Interviewer: The target is ImmA, a metallopeptidase from Eubacteriales, possibly just one domain of it.

The target sequence: METKAIAVRLVAKHHTRNPFRIADAMGFIVVLAPLVDMRGFQQRTQRRNIIYINQDLDEQQQGLVCAHELGHHLLHRGLNRMFMDHSTRIVTQKFENEAHQLSLELVYSDEELNPFLTLPIVDAAAYMGVPVSLANRRMSTVQPTLWAEFE

The starting binder, a 71-residue minibinder: MSPYELFIEPTYDDDGNPKYLIVEFNNETETSETIGEVDASESRAAFKEFLELAEENDDYDGVEINAYWFD

Structure prediction before any mutation:
């Protein structure tokens, strides 16, 4: 719920769903790097926020990784107390699930996902480039359009 | 208030193999020192070492990292 509102505000503010453009507008440095067994990571320093993305992923997956790391930044702003209580700063599964949902709500509009409301979930998953479980969650938040409801 | 911060940097070694550097940066002098190196194929070990170093030294305030692995 809250993730959808964040995504809507970001798209409206920056006039794009392209996560690389949003990251740039937010002051992030995005670097493609030889990450081998990682998809990406975000690192905050006193000087800047950097998102590293695995250079060997295709463009769709790189965009999803970028959006995922932006999600962690946006969702963790109110969690400084948790980081101070936990010395490792490892993100819990709850926050990981929220970052995944936010990334899909940012990258894919309800309008472009509406046709998949009447199709098997595997088609939506393939379109979005994610596992069925993530696709199911994203599709559950799609607002049907009036013309789609007539069919 | 410490002038030091710790960060991790993906790069290549002299042979072109991916690796992570653990770097200490001094904000007062604007200089850096590599204090650890790990092959990128062992990323979980690299990030564990990074977090342990950040934990053991009160000089490294505000260390924050979010990592995303393949399944």
């Amino acid at each position: 719920m809250e993730t959808k509102a964040i995504a809507v505000r970001l798209v409206a503010k920056h006039h794009t769903r392209n996560p690389f453009r949003i990251a740039d507008a937010m002051g992030f440095i995005v670097v493609l790097a030889p990450l081998v067994d990682m998809r990406g990571f975000q690192q905050r320093t006193q000087r800047r926020n950097i998102i590293y993305i695995n250079q060997d992923l295709d463009e769709q997956q790189q965009g999803l990784v970028c959006a995922h790391e932006l999600g962690h930044h946006l969702l963790h702003r109110g969690l400084n107390r948790m980081f101070m209580d936990h010395s490792t700063r490892i993100v819990t599964q709850k926050f990981e699930n929220e970052a995944h949902q936010l990334s899909l709500e940012l990258v894919y509009s309800d309008e472009e996902l509406n046709p998949f409301l009447t199709l098997p979930i595997v088609d939506a998953a393939a379109y979005m480039g994610v596992p069925v479980s993530l696709a199911n969650r994203r599709m559950s938040t799609v607002q049907p359009t009036l013309w789609a409801e007539f069919e | 208030m410490s002038p030091y911060e710790l960060f991790i940097e993906p790069t290549y070694d002299d042979d072109g193999n991916p690796k992570y550097l653990i770097v200490e940066f001094n904000n007062e002098t604007e200089t850096s020192e590599t204090i650890g190196e790990v092959d990128a194929s062992e990323s979980r070990a690299a990030f564990k070492e990074f977090l342990e170093l950040a934990e053991e030294n009160d000089d490294y305030d505000g260390v924050e990292i979010n990592a995303y692995w393949f399944d």

Where does the binder sit?

Designer: Along the target's stretch from A33 to Q46, pairing with a strand there and reaching the helical residues H68, H72 and H100. All the structures and outcomes here are unverified predictions, computed rather than measured.

Interviewer: Each candidate makes its substitutions in the best design so far. If we make F25->L and Y68->R, do we lose predicted affinity?

Designer: No, it holds about level, and we keep the starting design. The binder's strand residue Y68 lies against target R39, V65, H68 and H100. Arginine preserves the backbone pairing with target R39 and G40 and trades that packing for a salt bridge to target E96, which may compensate. Binder position 25 is peripheral either way.

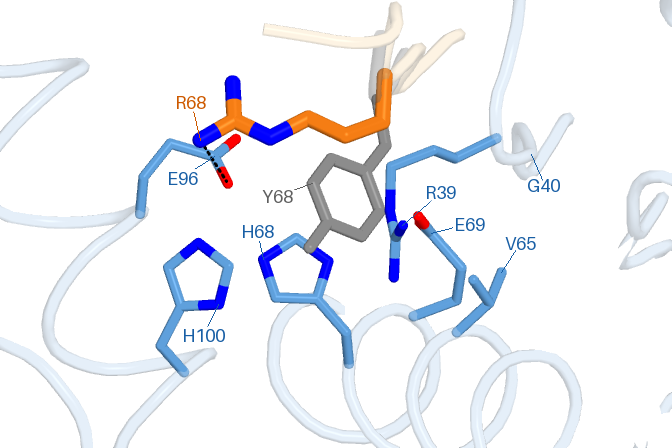
Y68->R beside target R39, H68, E96 and H100, with the old side chain gray, the new one orange and target residues blue. Only one of the repeated predictions is pictured each time, with dashes for its possible hydrogen bonds; the text counts only contacts that most of the models share.

Interviewer: Are W69->L and F70->L bad news for binding?

Designer: Yes, the prediction is worse. In this binder loop, position 69 loses target D37 and position 70 loses target L57, despite a new backbone hydrogen bond to D37. Leucines probably cover this surface less well than broad aromatic rings.

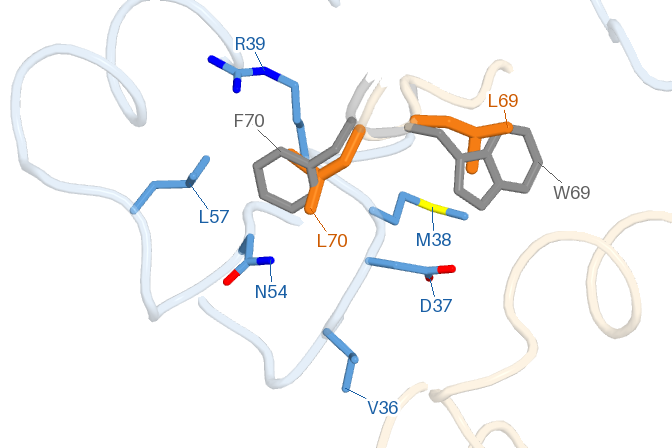
W69->L and F70->L near target D37, M38, R39 and L57.

Interviewer: Is S43->N with L51->F a gain or a loss?

Designer: A predicted loss. Both sit in the binder's helix. N43 keeps serine's hydrogen bond to target D37 and adds one to the backbone of target L35, while F51 gives up leucine's contact with target I90. The binder's A40 and W69 also lose contacts, so the extra hydrogen bond may come with crowding.

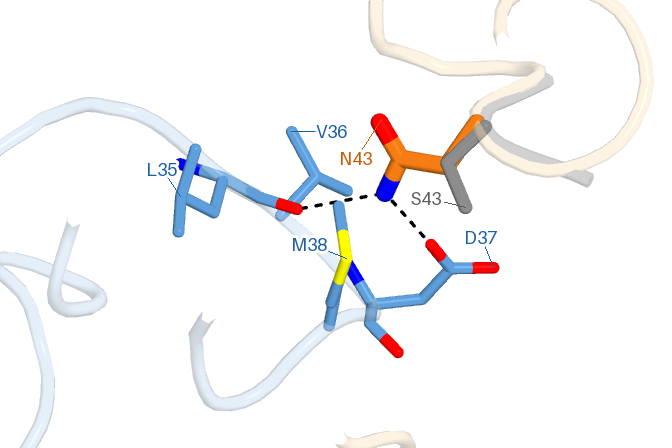
S43->N near target L35, D37 and M38.

Interviewer: True or false: N27->W with F47->M boosts predicted affinity.

Designer: False; it stays about level. In the binder's helix, methionine covers target M38 and F41 as phenylalanine does, plausibly because it is also large and hydrophobic. The binder's loop residue 27 now reaches target R47 and R48, and the pose shifts, with no net benefit.

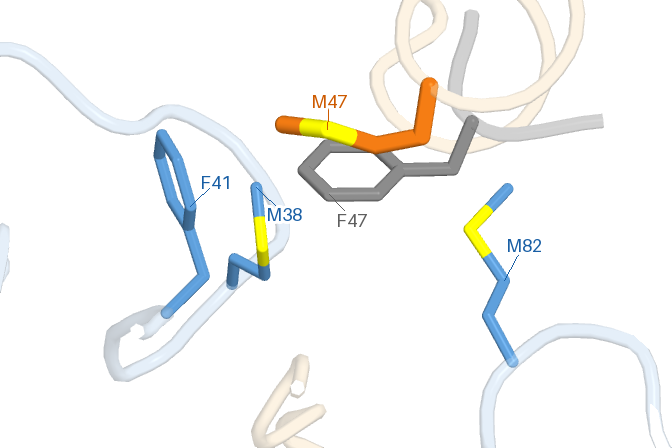
F47->M beside target M38 and F41.

Interviewer: If we make I8->P and F70->Y, do we lose affinity?

Designer: Yes, the predicted fall is large, and no reliable pose emerges. I8, in the binder's first strand, touches target F41 and makes a backbone hydrogen bond to target Q43. Proline lacks a backbone NH and fits strands poorly, so it is the likelier cause, though the binder's loop residue 70 changes too.

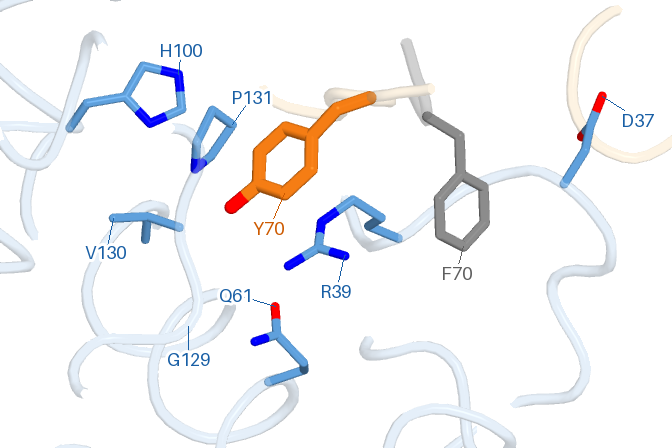
F70->Y with target D37, R39, Q61 and H100.

Interviewer: Are E55->P and Y68->K bad news?

Designer: Yes, predicted binding weakens. The binder's K68 keeps the backbone pairing and forms a salt bridge to target E96, but loses target V65 and H100. Arginine is tolerated with a similar trade, so the proline may be responsible: position 55 only grazes the target, but lies in the binder's helix.

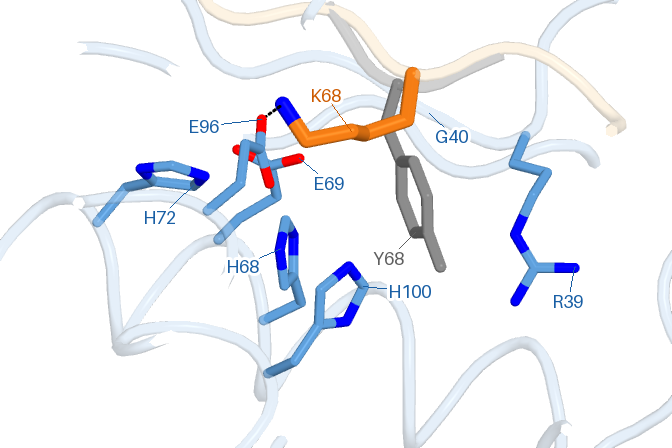
Y68->K near target R39, H68, E96 and H100.

Interviewer: F47->P with Y68->D: gain or loss?

Designer: A large predicted loss, with no dependable pose. Proline removes the binder's ring from target M38 and F41 and may disrupt the helix. Aspartate replaces another ring with a short acid near target E96. Either could be enough.

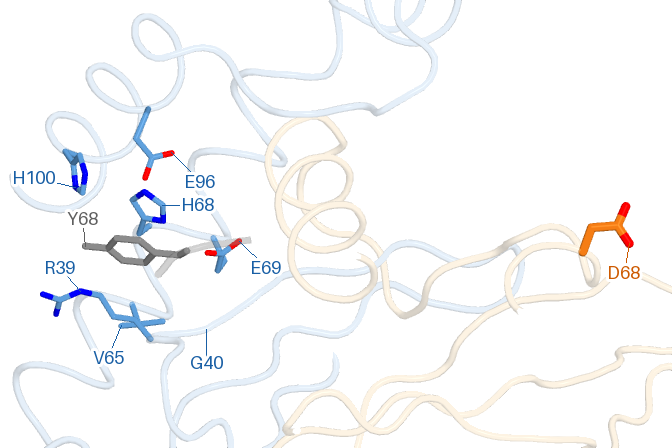
Y68->D laid onto the earlier design's pose, near target R39, H68, E96 and H100.

Interviewer: True or false: E64->D with F70->Y raises predicted affinity.

Designer: False; it is about unchanged. The binder's strand residue 64 still pairs with target R44 through its backbone, and its Y70 meets target D37, M38, R39 and L57 just as phenylalanine does. That points to I8->P as the cause of the earlier collapse.

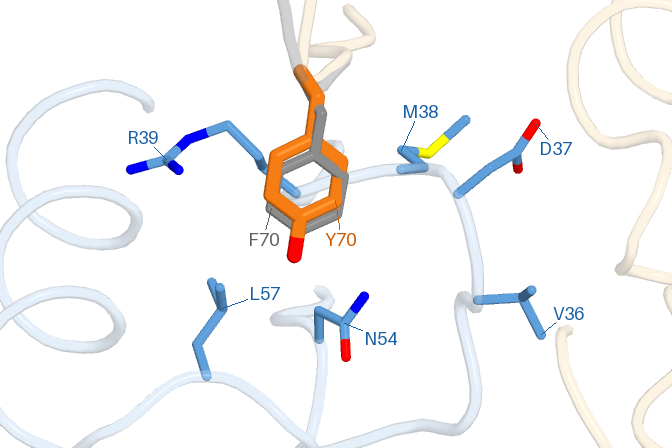
F70->Y beside target D37, M38, R39 and L57.

Interviewer: If we make I8->E and G62->Q, do we lose affinity?

Designer: Yes, it is predicted to drop sharply, and the pose becomes uncertain. Glutamate puts a charge where the binder's isoleucine meets the hydrophobic ring of target F41. The binder's G62 only brushes target R44, but its loop may need glycine's flexibility.

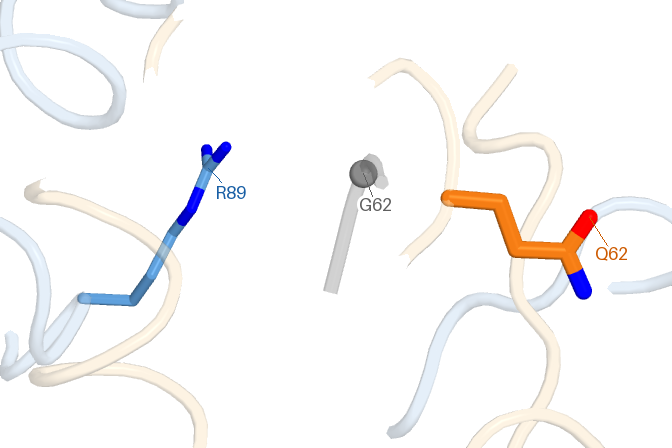
G62->Q laid onto the earlier design's pose, near target R89.

Interviewer: Are S43->H and E55->T bad news?

Designer: Yes, the prediction worsens. The binder's H43 still hydrogen bonds to target D37 but leaves M38, and its T55 remains marginal. As with asparagine at 43, the binder's A40 and W69 lose contacts, suggesting that a small side chain fits better, although neither candidate changes 43 alone.

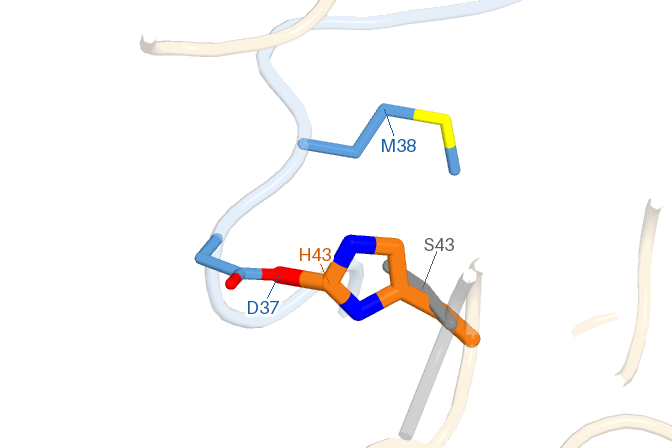
S43->H beside target D37 and M38.

Interviewer: F7->L with L51->F: gain or loss?

Designer: A predicted gain, and this becomes the best design so far. In the binder's first strand, L7 keeps target T45 and adds Q43, while binder M1, S2 and N27 pick up target Q46. F51 again has no lasting contact. Since it also appears in a weaker candidate, leucine at 7 is the more tempting explanation, but it is never tested alone.

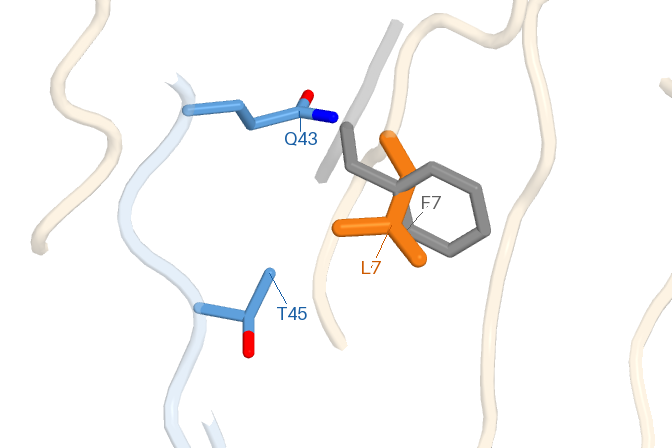
F7->L beside target Q43 and T45.

Interviewer: True or false: F47->H with K48->H improves predicted affinity.

Designer: False; it falls a long way. In the binder's helix, H47 keeps target M38 but loses F41, and position 48 makes no stable contact before or after. With methionine tolerated at 47, the likely trouble is a smaller, polar ring on a hydrophobic patch.

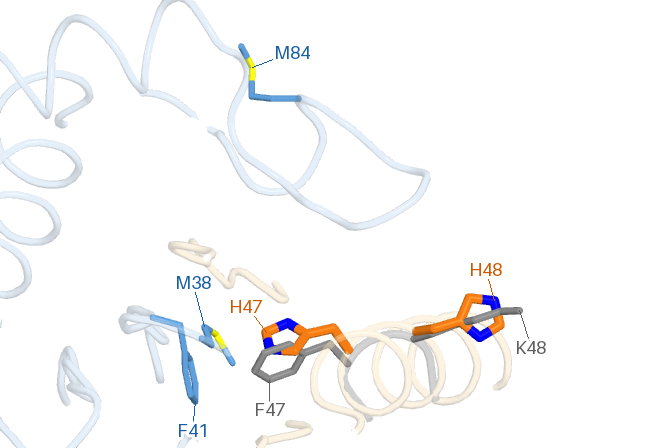
F47->H and K48->H with target M38, F41 and M84.

Interviewer: If we make P10->W and R44->I, do we lose affinity?

Designer: No, it is expected to hold, though neither change is kept. In the binder's first strand, tryptophan retains proline's contacts with target A33, L35 and Y52 and exchanges F41 for P34, so this patch seems to accept quite different nonpolar shapes. The binder's helix position 44 stays clear of the target.

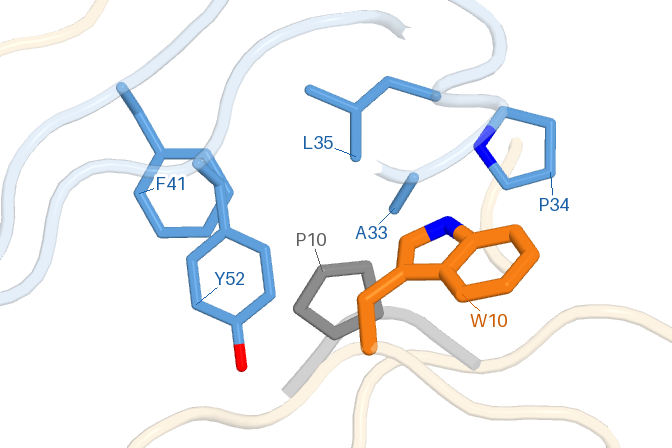
P10->W among target A33, P34, L35, F41 and Y52.

Interviewer: Are A40->G and N66->Q bad news?

Designer: No, the prediction improves, making this the best design so far. The binder's Q66 keeps its strand pairing with target Q42 and adds a hydrogen bond to target H72, which the shorter asparagine merely rests against. Binder loop residue 40 stays marginal, and binder Y20 gains target F41. Either substitution could contribute.

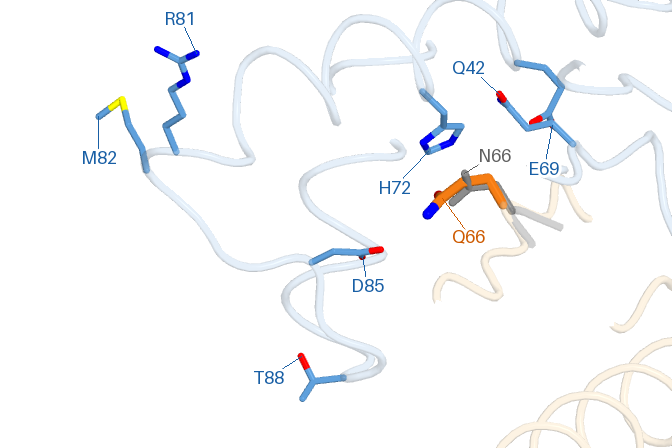
N66->Q near target Q42, E69 and H72.

Interviewer: S41->K with I65->V: gain or loss?

Designer: Neither; a predicted wash. The binder's loop residue K41 settles against target V36. Its V65 keeps target Q43 but no longer reaches F41. Valine suits a strand as isoleucine does, which may explain the tolerance.

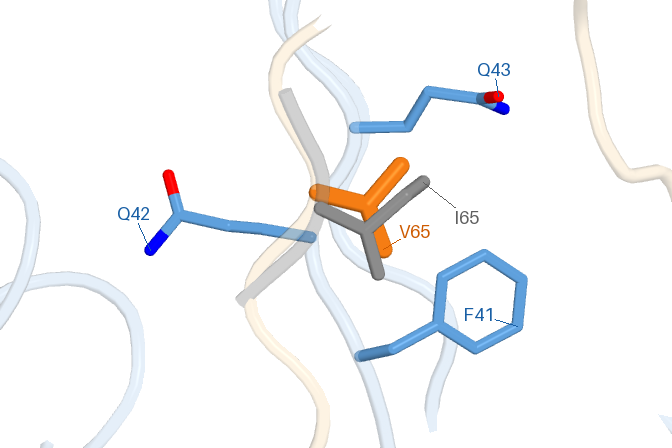
I65->V near target F41, Q42 and Q43.

Interviewer: True or false: Y4->L with S41->Y boosts predicted affinity.

Designer: False; it stays about level. The binder's strand residue 4 loses a glancing contact with target Q46, and its Y41 leans on target V36 much as lysine does. Both positions seem too peripheral to matter much.

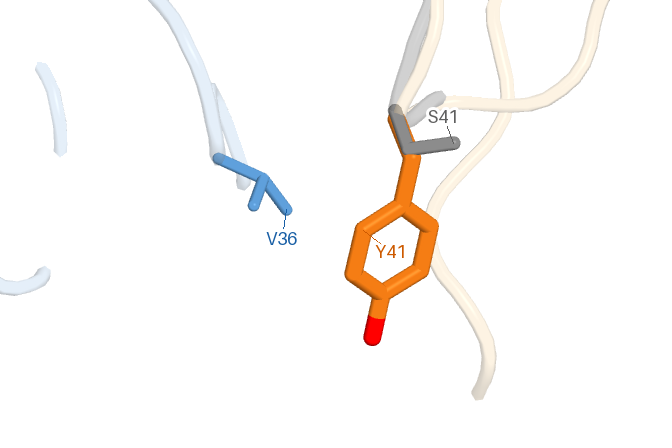
S41->Y beside target V36.

Interviewer: If we make M1->Q and Q66->D, do we lose affinity?

Designer: No, predicted affinity is roughly kept. The binder's first residue lets go of target Q46. Its D66 still pairs with target Q42 and touches H72, but lacks the hydrogen bond to that histidine. So that bond alone is a doubtful explanation for the earlier gain.

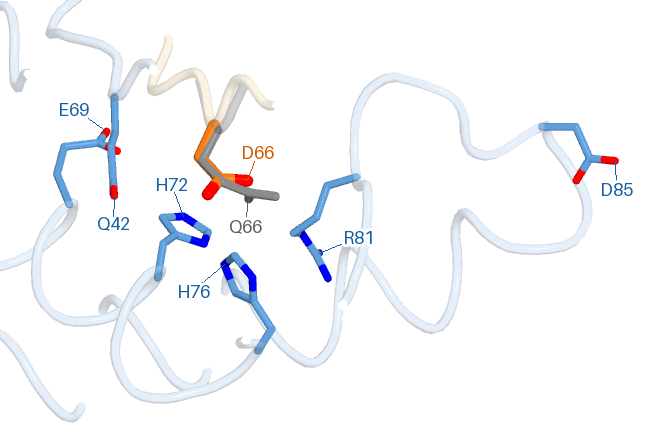
Q66->D near target Q42, E69 and H72.

Interviewer: Are Y4->Q and L7->H bad news?

Designer: Neither good nor bad in the prediction. The binder's Q4 has no regular contact, and its H7 keeps target T45 but loses Q43. Leucine's extra contact therefore seems dispensable, and the contacts leave its earlier gain partly unexplained.

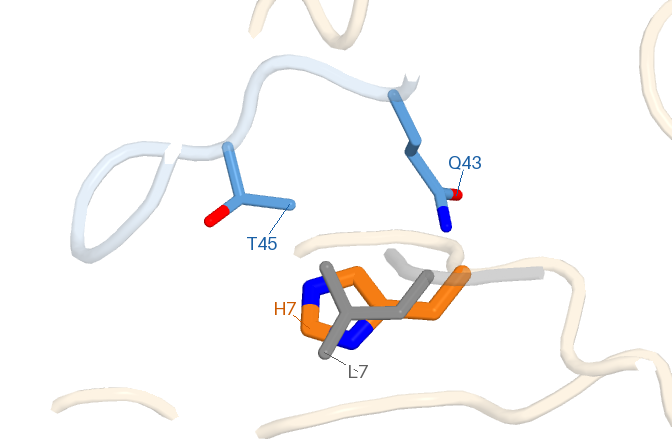
L7->H beside target Q43 and T45.

Interviewer: Which design comes out best overall?

Designer: The one carrying F7->L, L51->F, A40->G and N66->Q. It is predicted to bind better than the start, with a confidently modelled interface.

Its sequence: MSPYELLIEPTYDDDGNPKYLIVEFNNETETSETIGEVDGSESRAAFKEFFELAEENDDYDGVEIQAYWFD

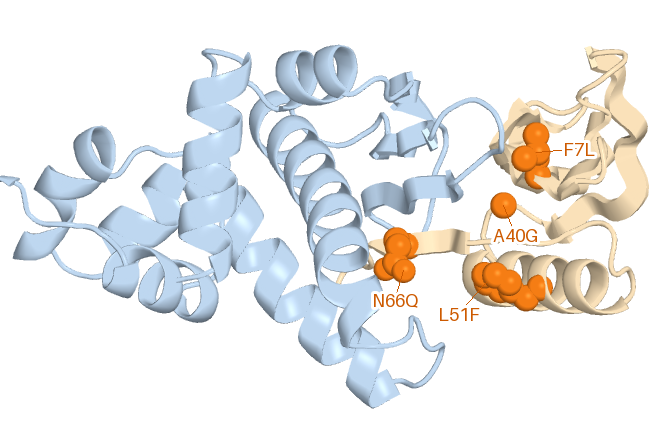
The final complex, with the target pale blue, the binder pale orange and the side chains that differ from the start as orange spheres.

Interviewer: What does this target want from a binder?

Designer: The predictions favor backbone pairing supported by hydrophobic cover. Binder positions 64, 66 and 68 pair with target R44, Q42 and R39 to G40, and each tolerates some side-chain change. Glutamine at 66 can reach target H72, while 68 takes tyrosine for packing or arginine for target E96.

Around target M38 and F41, they favor isoleucine at binder position 8 and a large hydrophobe, phenylalanine or methionine, at 47. They also favor a nonpolar residue at 10, aromatic rings at 69 and 70, and a small serine at 43 facing target D37.

They argue against proline in the binder's helix or at 8, a charge at 8, histidine at 47, aspartate at 68 and larger residues at 43, though each warning comes from paired substitutions. Extra contacts at the rim, as at binder positions 27 and 41, bring no predicted gain in these candidates.